# Reading a two-helix minibinder against an archaeal RNase P protein, one mutation at a time

The target here is Ribonuclease P protein component 1 from a Thermoproteota archaeon, possibly just one domain of it. RNase P is the enzyme that trims the 5' end of precursor tRNAs.

Target sequence: MKRSDLPYHELIGLKTKVVFSPDPTQIGIYGEIIDETANLLIIKTKKGIKKIPKEHRIFKFVIDDRKVIEVMGKDILGRPEERVKKL

The binder is a 66-residue minibinder that meets the target with two helices.

Starting sequence: SRERERLIRRLYNRKIRRVLRRIERVENDGGASPAETRAEKRFLEVRLARIRRSYRKVLAAFRALQ

Predicted starting complex, target first:
Amino acid sequence: MKRSDLPYHELIGLKTKVVFSPDPTQIGIYGEIIDETANLLIIKTKKGIKKIPKEHRIFKFVIDDRKVIEVMGKDILGRPEERVKKL
Amino acid sequence: SRERERLIRRLYNRKIRRVLRRIERVENDGGASPAETRAEKRFLEVRLARIRRSYRKVLAAFRALQ
């Protein structure tokens, strides 16, 4: 799967890690995406559920159980149905 | 384009199949208690419902642009 396919991808179920954030307490948060809003990823971690803004963050996603890609949060703003409209 | 719609369908159906396989594995796991099995199935069923809702919304939004 290519990075250009990302707007079409369902993010629920992906493992993700916050690798950059303006809030340093968020860096290193790792878990599984259980839901999303237009502006947030809802991530289930070992320490509980975290609601992380997309904007101004950089994430690593595990794709197809093997590939790790780095994604700027601004590129995944909006719900899936809104992201597909921007093509 | 029909190519992009086929991509959407392929990606969502793959995700749905993965969740369905996980539900089947939980049902067939003889090591977990009945309560643990019910809880895990419920979690996965909620996930499946969310993915299916997103799939319908994405397809509808994409088709409206065609």
């Amino acid at each position: 799967m290519k990075r250009s396919d990302l707007p079409y991808h369902e993010l629920i179920g992906l493992k993700t890690k916050v690798v950059f954030s303006p809030d340093p307490t968020q860096i290193g948060i790792y878990g599984e995406i259980i839901d999303e809003t237009a502006n947030l990823l809802i991530i289930k971690t070992k320490k509980g559920i975290k609601k992380i803004p997309k904007e101004h963050r950089i994430f690593k996603f595990v794709i197809d159980d093997r590939k790790v890609i780095e994604v700027m949060g601004k590129d995944i703003l909006g719900r899936p149905e809104e992201r597909v409209k921007k093509l | 384009s029909r190519e992009r719609e086929r991509l959407i369908r392929r990606l969502y159906n793959r995700k749905i199949r993965r969740v369905l396989r996980r539900i089947e594995r939980v049902e067939n796991d003889g090591g977990a208690s009945p309560a643990e099995t019910r809880a895990e199935k419920r979690f996965l069923e909620v996930r499946l419902a969310r993915i299916r809702r997103s799939y319908r919304k994405v397809l509808a939004a994409f088709r409206a642009l065609q």

In the starting model, binder helix 1 ran along the target's Y8 to I12 stretch. R4, L7, I8 and L11 gathered around Y8, Y12 and K15 met E10, and R14 and R18 paired with the acidic D64 and D65. Helix 2 crossed the strand residues E32, I34 and D35 through F43, R47 and R50, then continued past E10 and I12 to the target's P80 to K85 helix, where V58, A61 and L65 sat.

Nobody has measured binding for any of these sequences: the structures and the verdicts below are all computed. Each variant is compared with the parent sequence, meaning the best design up to that point.

## 1. L65Q

L65 sits near the end of binder helix 2, where it packed against the target's K85. This mutation swapped a greasy side chain for a polar one of similar length.

With L65Q in place, binding was predicted to fall, and the parent sequence stayed as it was. Q65 still lay against K85 and even added a hydrogen bond to its backbone. Presumably that bond did not repay the loss of leucine's hydrophobic surface.

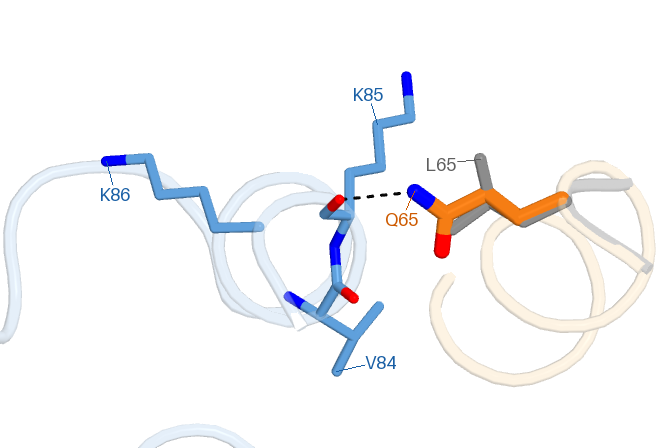
Close-up of L65Q with target residues V84, K85 and K86; the old side chain is gray, the new one orange and the target's residues blue. In every panel, a dashed line is a polar contact in that particular model; some don't hold up in repeat predictions, and the text doesn't count them.

## 2. R4E

R4, near the start of binder helix 1, both hydrogen-bonded to and packed against the target's Y8. R4E reversed its charge.

Introduced into this binder, R4E was a large setback for predicted binding, so R4 stayed. E4 held no steady contact with the target, and the damage spread: L7 and L11 lost their packing on Y8, and I51 lost its packing on E10. The likely reason is that glutamate could not replace arginine's interactions with the tyrosine.

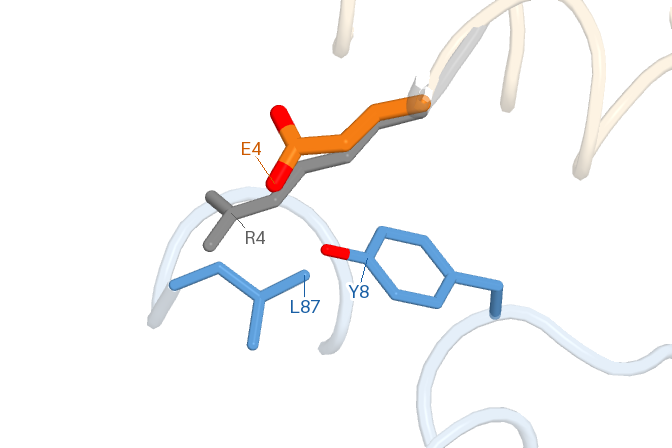
Close-up of R4E with target residues Y8 and L87.

## 3. L7I

One turn further along helix 1, L7 packed on the target's D5 and Y8. Isoleucine is just as hydrophobic, but it branches closer to the backbone.

Here is the call for L7I: predicted binding was far down, and L7 was kept. I7 still touched Y8 but not D5, while R4 picked up L87 and R47 packed on E32. The altered side-chain shape may have mattered, but these modest contact changes don't really explain so large a drop.

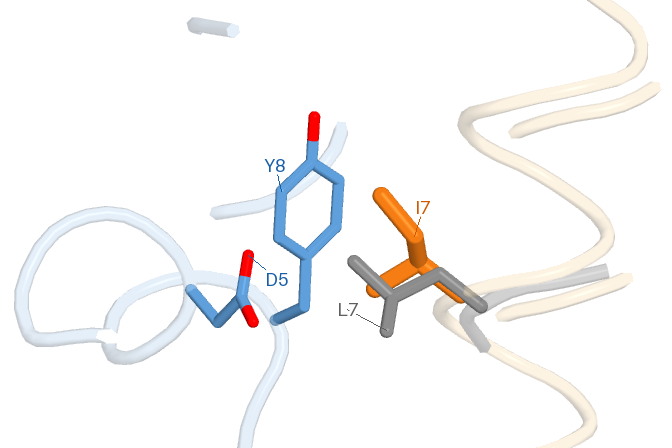
Close-up of L7I with target residues D5 and Y8.

## 4. R50H

R50, in the middle of helix 2, packed on the target's I12 and D35 and hydrogen-bonded to the backbone of I34. Histidine is shorter and mostly uncharged at neutral pH.

My annotation for R50H would read "probably a much worse binder", as a prediction, and the parent sequence was unchanged. The model could not place H50 reliably, so there are no new contacts to interpret. Losing a long, positively charged side chain beside D35 is the plausible cause.

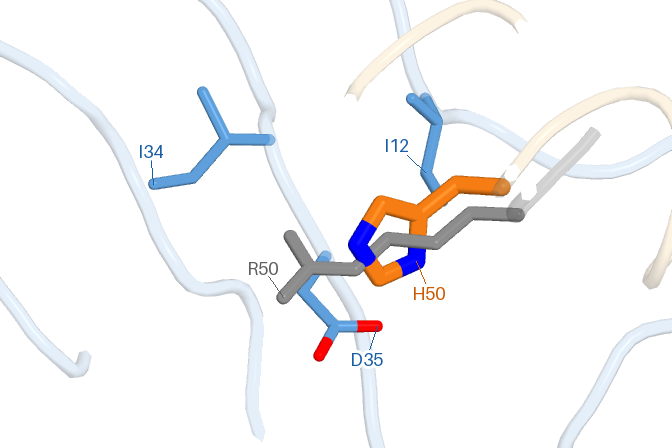
Close-up of R50H with target residues I12, I34 and D35.

## 5. R18P

R18 in helix 1 formed a salt bridge with the target's D65. Proline removes that charge and also fits poorly inside a helix.

With R18P in place, predicted binding fell sharply, and R18 stayed. The modelled position of P18 was too uncertain to read contacts from. Helix disruption probably contributed, so this variant can't tell us how much the salt bridge alone was worth.

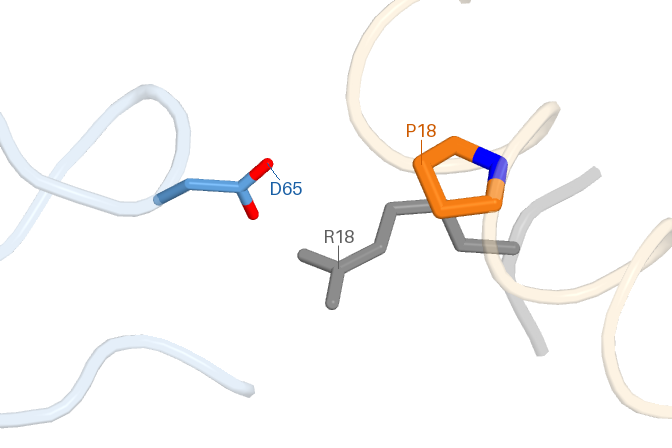
Close-up of R18P with target residue D65.

## 6. Y12V

Y12, also in helix 1, packed on the target's E10. Y12V replaced the large aromatic ring and its hydroxyl with a small aliphatic group.

Introduced into this binder, Y12V was a large setback for predicted binding, and the tyrosine remained. No dependable placement emerged for V12. My inference is that valine was too small to fill the tyrosine's place next to E10.

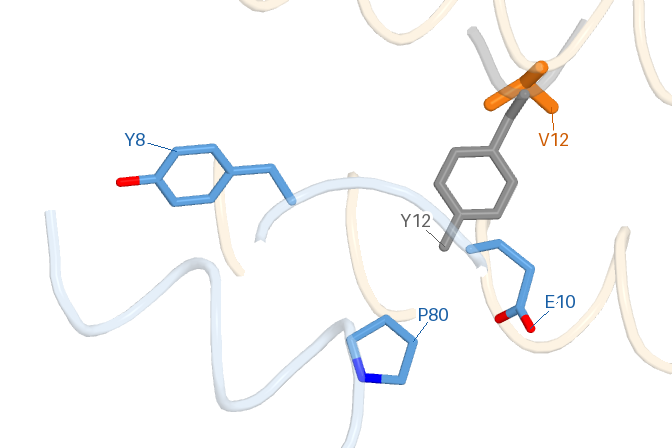
Close-up of Y12V with target residues Y8, E10 and P80.

## 7. Y12I

The same position was tried again, from the same parent sequence. Y12 still packed on the target's E10, and isoleucine offered a little more bulk than valine but still no ring or hydroxyl.

Here is the call for Y12I: predicted binding was far down, so Y12 was retained. I12 could not be positioned with confidence either. The extra carbon evidently did not compensate, which fits the idea that this spot favors tyrosine's size or its polar, aromatic character.

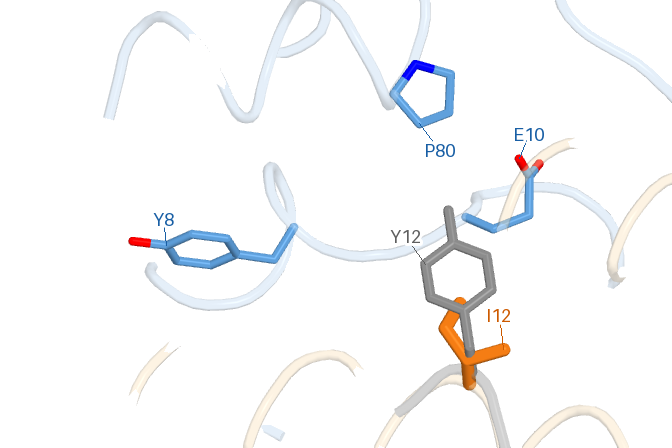
Close-up of Y12I with target residues Y8, E10 and P80.

## 8. R47M

R47 in helix 2 packed on the target's I12 and formed a salt bridge with E32. Methionine is long and flexible like arginine, but uncharged and hydrophobic.

My annotation for R47M would read "probably a much better binder", again as a prediction. It became the new parent sequence, so M47 is carried into everything below. M47 packed on both I12 and E32, and nearby F43 gained packing on K44. A hydrophobic side chain probably suits I12 better, enough to outweigh the lost salt bridge.

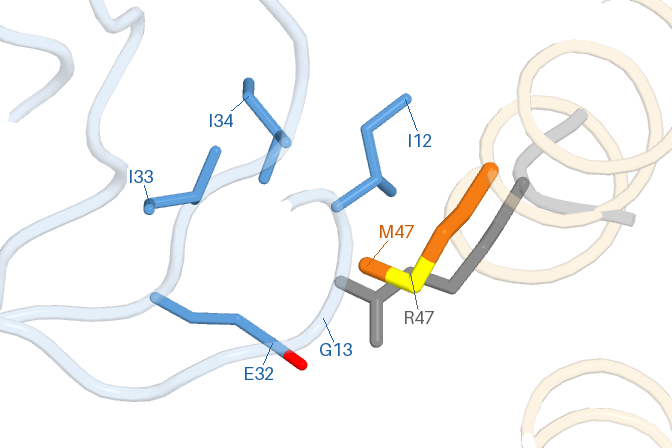
Close-up of R47M with target residues I12, G13, E32, I33 and I34.

## 9. R22E

In the R47M parent sequence, R22 of helix 1 formed a salt bridge with the target's E32. R22E put a negative charge there instead.

With R22E in place, predicted binding fell sharply, and R22 stayed. E22 made no lasting contact with the target. Two acidic side chains repel each other, which is a reasonable explanation for the lost pairing.

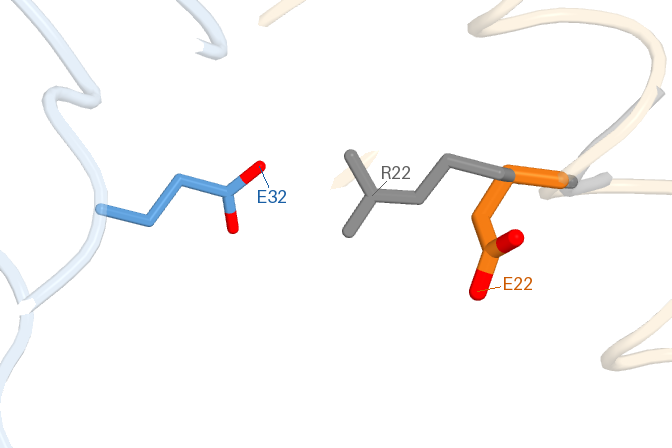
Close-up of R22E with target residue E32.

## 10. K15N

K15 in helix 1 packed on the target's E10 and hydrogen-bonded to the backbone of both E10 and I12. Asparagine is polar too, but shorter and neutral.

Introduced into this binder, K15N was a large setback for predicted binding, so the lysine was kept. N15 held on to the I12 backbone bond and packed on H9, but its E10 contacts were gone. Elsewhere L11 gained packing on M1, while A61 lost K85. The shorter, uncharged side chain was probably a poor substitute beside acidic E10.

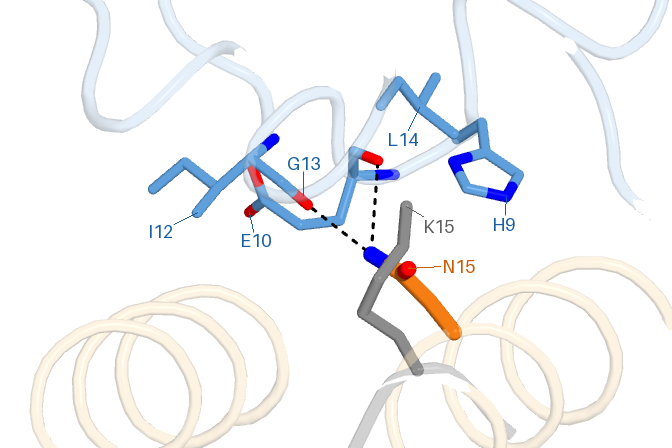
Close-up of K15N with target residues H9, E10, I12, G13 and L14.

## 11. R50L

Back at R50, which in this parent sequence paired with the target's D35 through a salt bridge and packing, and hydrogen-bonded to the I34 backbone. Leucine kept some bulk but no charge.

Here is the call for R50L: predicted binding was down, though less drastically than in many variants above, and R50 stayed. L50 still packed on D35, but the salt bridge and backbone bond were gone. That fits a need for positive charge next to D35.

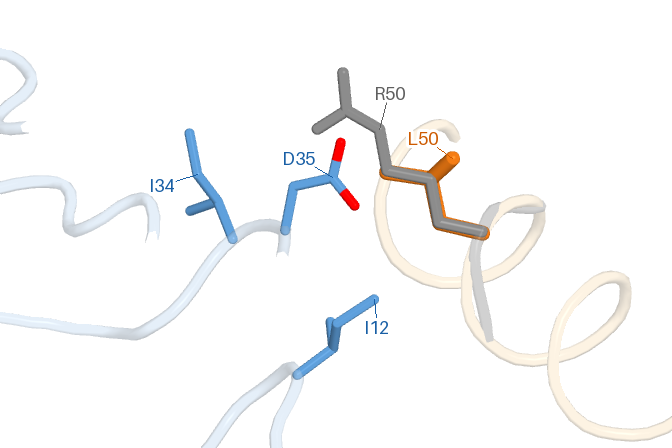
Close-up of R50L with target residues I12, I34 and D35.

## 12. R22V

R22 and its salt bridge to the target's E32 came up again, this time with a small, neutral replacement.

My annotation for R22V would read "probably a much worse binder", a prediction like the rest, and the parent sequence held. V22 had no stable target contact. Since valine brings no repulsion of its own, losing arginine's positive charge looks costly in itself.

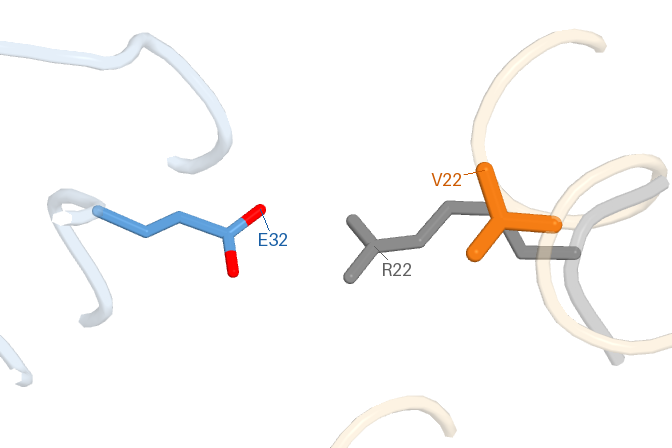
Close-up of R22V with target residue E32.

## 13. S54Y

S54 in helix 2 hydrogen-bonded to the target's E10. Tyrosine is far larger and aromatic.

With S54Y in place, predicted binding fell sharply, and S54 remained. On paper the contacts looked richer: Y54 packed on E10, I12 and P80 and hydrogen-bonded to R79 and the E36 backbone, while R50 packed on I12. They don't explain the result. Strain from fitting such a bulky group is possible, but that is a guess.

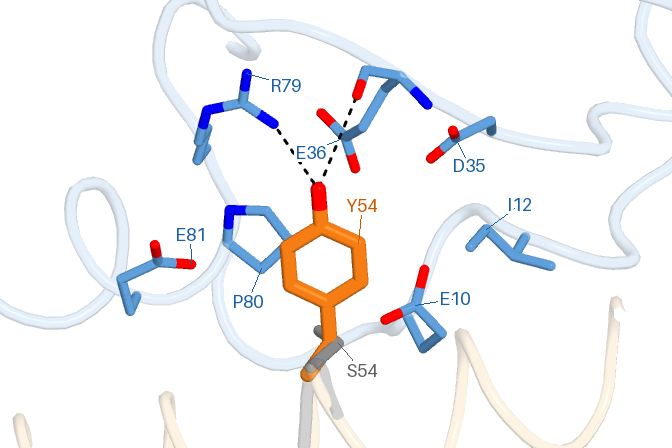
Close-up of S54Y with target residues E10, I12, D35, E36, R79, P80 and E81.

## 14. R4K

R4 still hydrogen-bonded to and packed on the target's Y8. Unlike the earlier glutamate, lysine preserved the positive charge.

Introduced into this binder, R4K was a neutral change for predicted binding, and the parent sequence kept its arginine. K4 reproduced both interactions with Y8. The two residues are probably interchangeable here because both are long and positively charged.

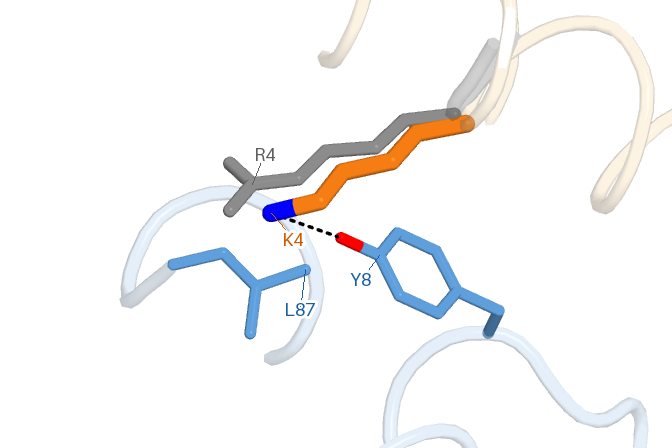
Close-up of R4K with target residues Y8 and L87.

## 15. S54D

S54 again, with its hydrogen bond to the target's E10. Aspartate is only slightly larger than serine but carries a negative charge, in a neighborhood with both acidic and basic target residues.

Here is the call for S54D: predicted binding was up, and D54 joined M47 in the new parent sequence. D54 formed a salt bridge with R79 and packed on E10 and P80, though it also sat near the like charges of E10 and E81. Nearby, R53 paired with D35, while K57 came close to like-charged R79. The pairing with R79 probably outweighed the repulsion.

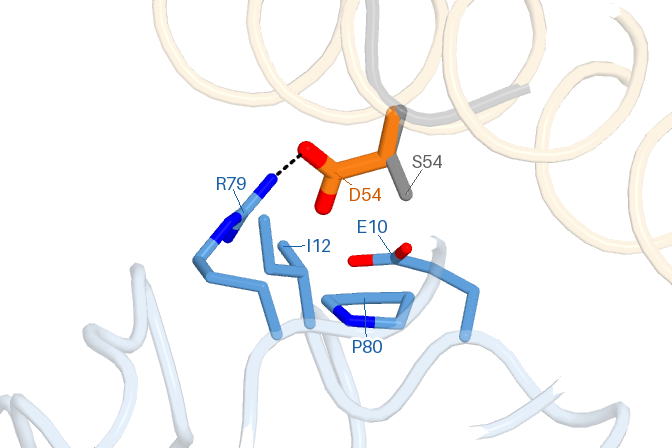
Close-up of S54D with target residues E10, I12, R79 and P80.

## 16. I51K

I51 in helix 2 packed on the target's E10 and I12. Lysine traded that hydrophobic side chain for a charged one.

My annotation for I51K would read "probably a much worse binder", as predicted, and I51 stayed. K51 did gain a salt bridge with E10, a hydrogen bond to the I12 backbone and packing on I12. Meanwhile Y12 lost its hydrogen bond to E10, K15 its bond to the I12 backbone, and D54 its packing on E10. The new lysine seems to have displaced interactions already in place.

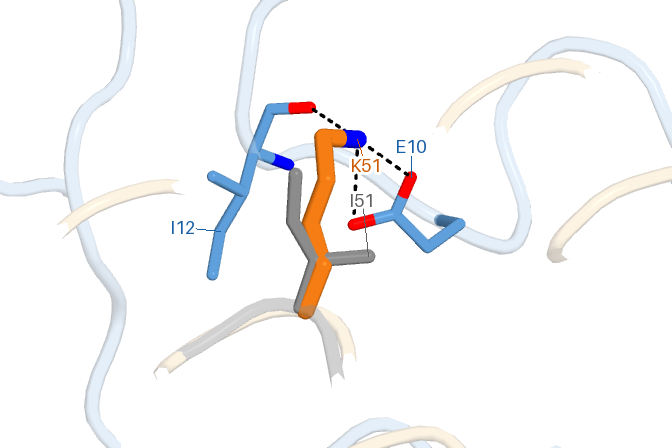
Close-up of I51K with target residues E10 and I12.

## 17. R50V

R50 still formed its salt bridge and packing with the target's D35 and its hydrogen bond to the I34 backbone. Valine is both shorter and neutral.

With R50V in place, predicted binding fell sharply, and the arginine was kept. V50 had no trustworthy modelled position. As with histidine and leucine, the missing positive charge near D35 is the simplest explanation.

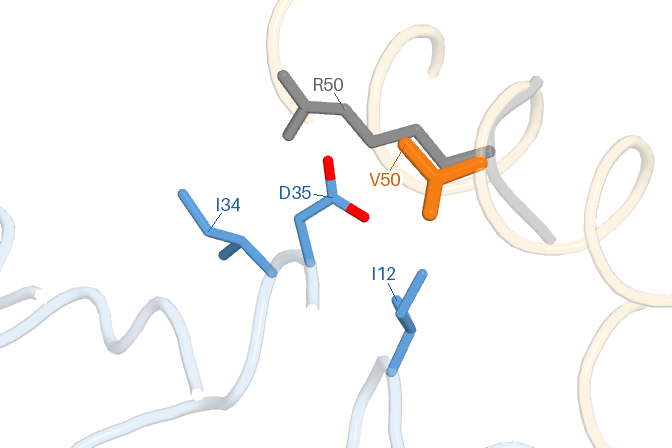
Close-up of R50V, laid onto the earlier design's pose, with target residues I12, I34 and D35.

## The final design

The best design overall was the starting sequence with R47M/S54D, predicted to bind far better than the start.

Final sequence: SRERERLIRRLYNRKIRRVLRRIERVENDGGASPAETRAEKRFLEVMLARIRRDYRKVLAAFRALQ

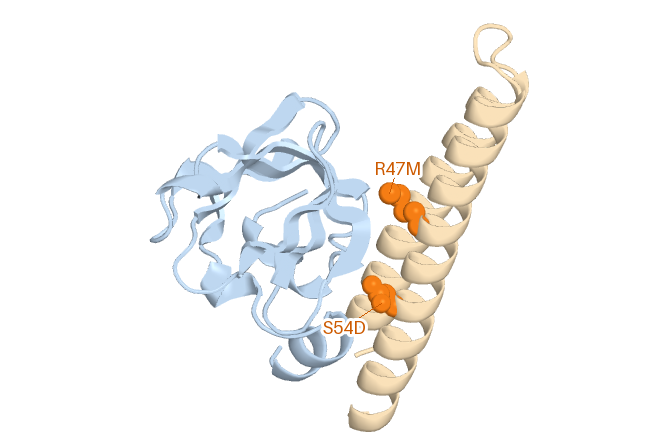
The whole final complex, with the target pale blue, the binder pale orange and the side chains that differ from the start shown as orange spheres.

## What this target wants from a binder

The predictions favor matching the target's acidic patches with long, basic side chains. R50 beside D35 and R22 beside E32 lost ground with every replacement tried, and K15 did so with asparagine. At position 4, next to Y8, arginine and lysine were equivalent while glutamate was strongly disfavored. R18 faces D65, but only proline was tested there, so its charge remains unproven.

Between those charges, the predictions favor hydrophobic side chains: L7 on Y8, M47 and I51 around I12, and L65 on K85. Shape may count as well, since isoleucine did poorly at position 7. Y12 beside E10 should stay tyrosine rather than a small aliphatic residue. Position 54 favors a compact, acidic side chain that can reach R79, not a bulky aromatic.

Avoid placing acids opposite E32, neutral residues opposite D35, or proline within the helix. Above all, don't judge a mutation by its new contacts alone: S54Y and I51K both gained attractive ones and were still predicted to bind much worse.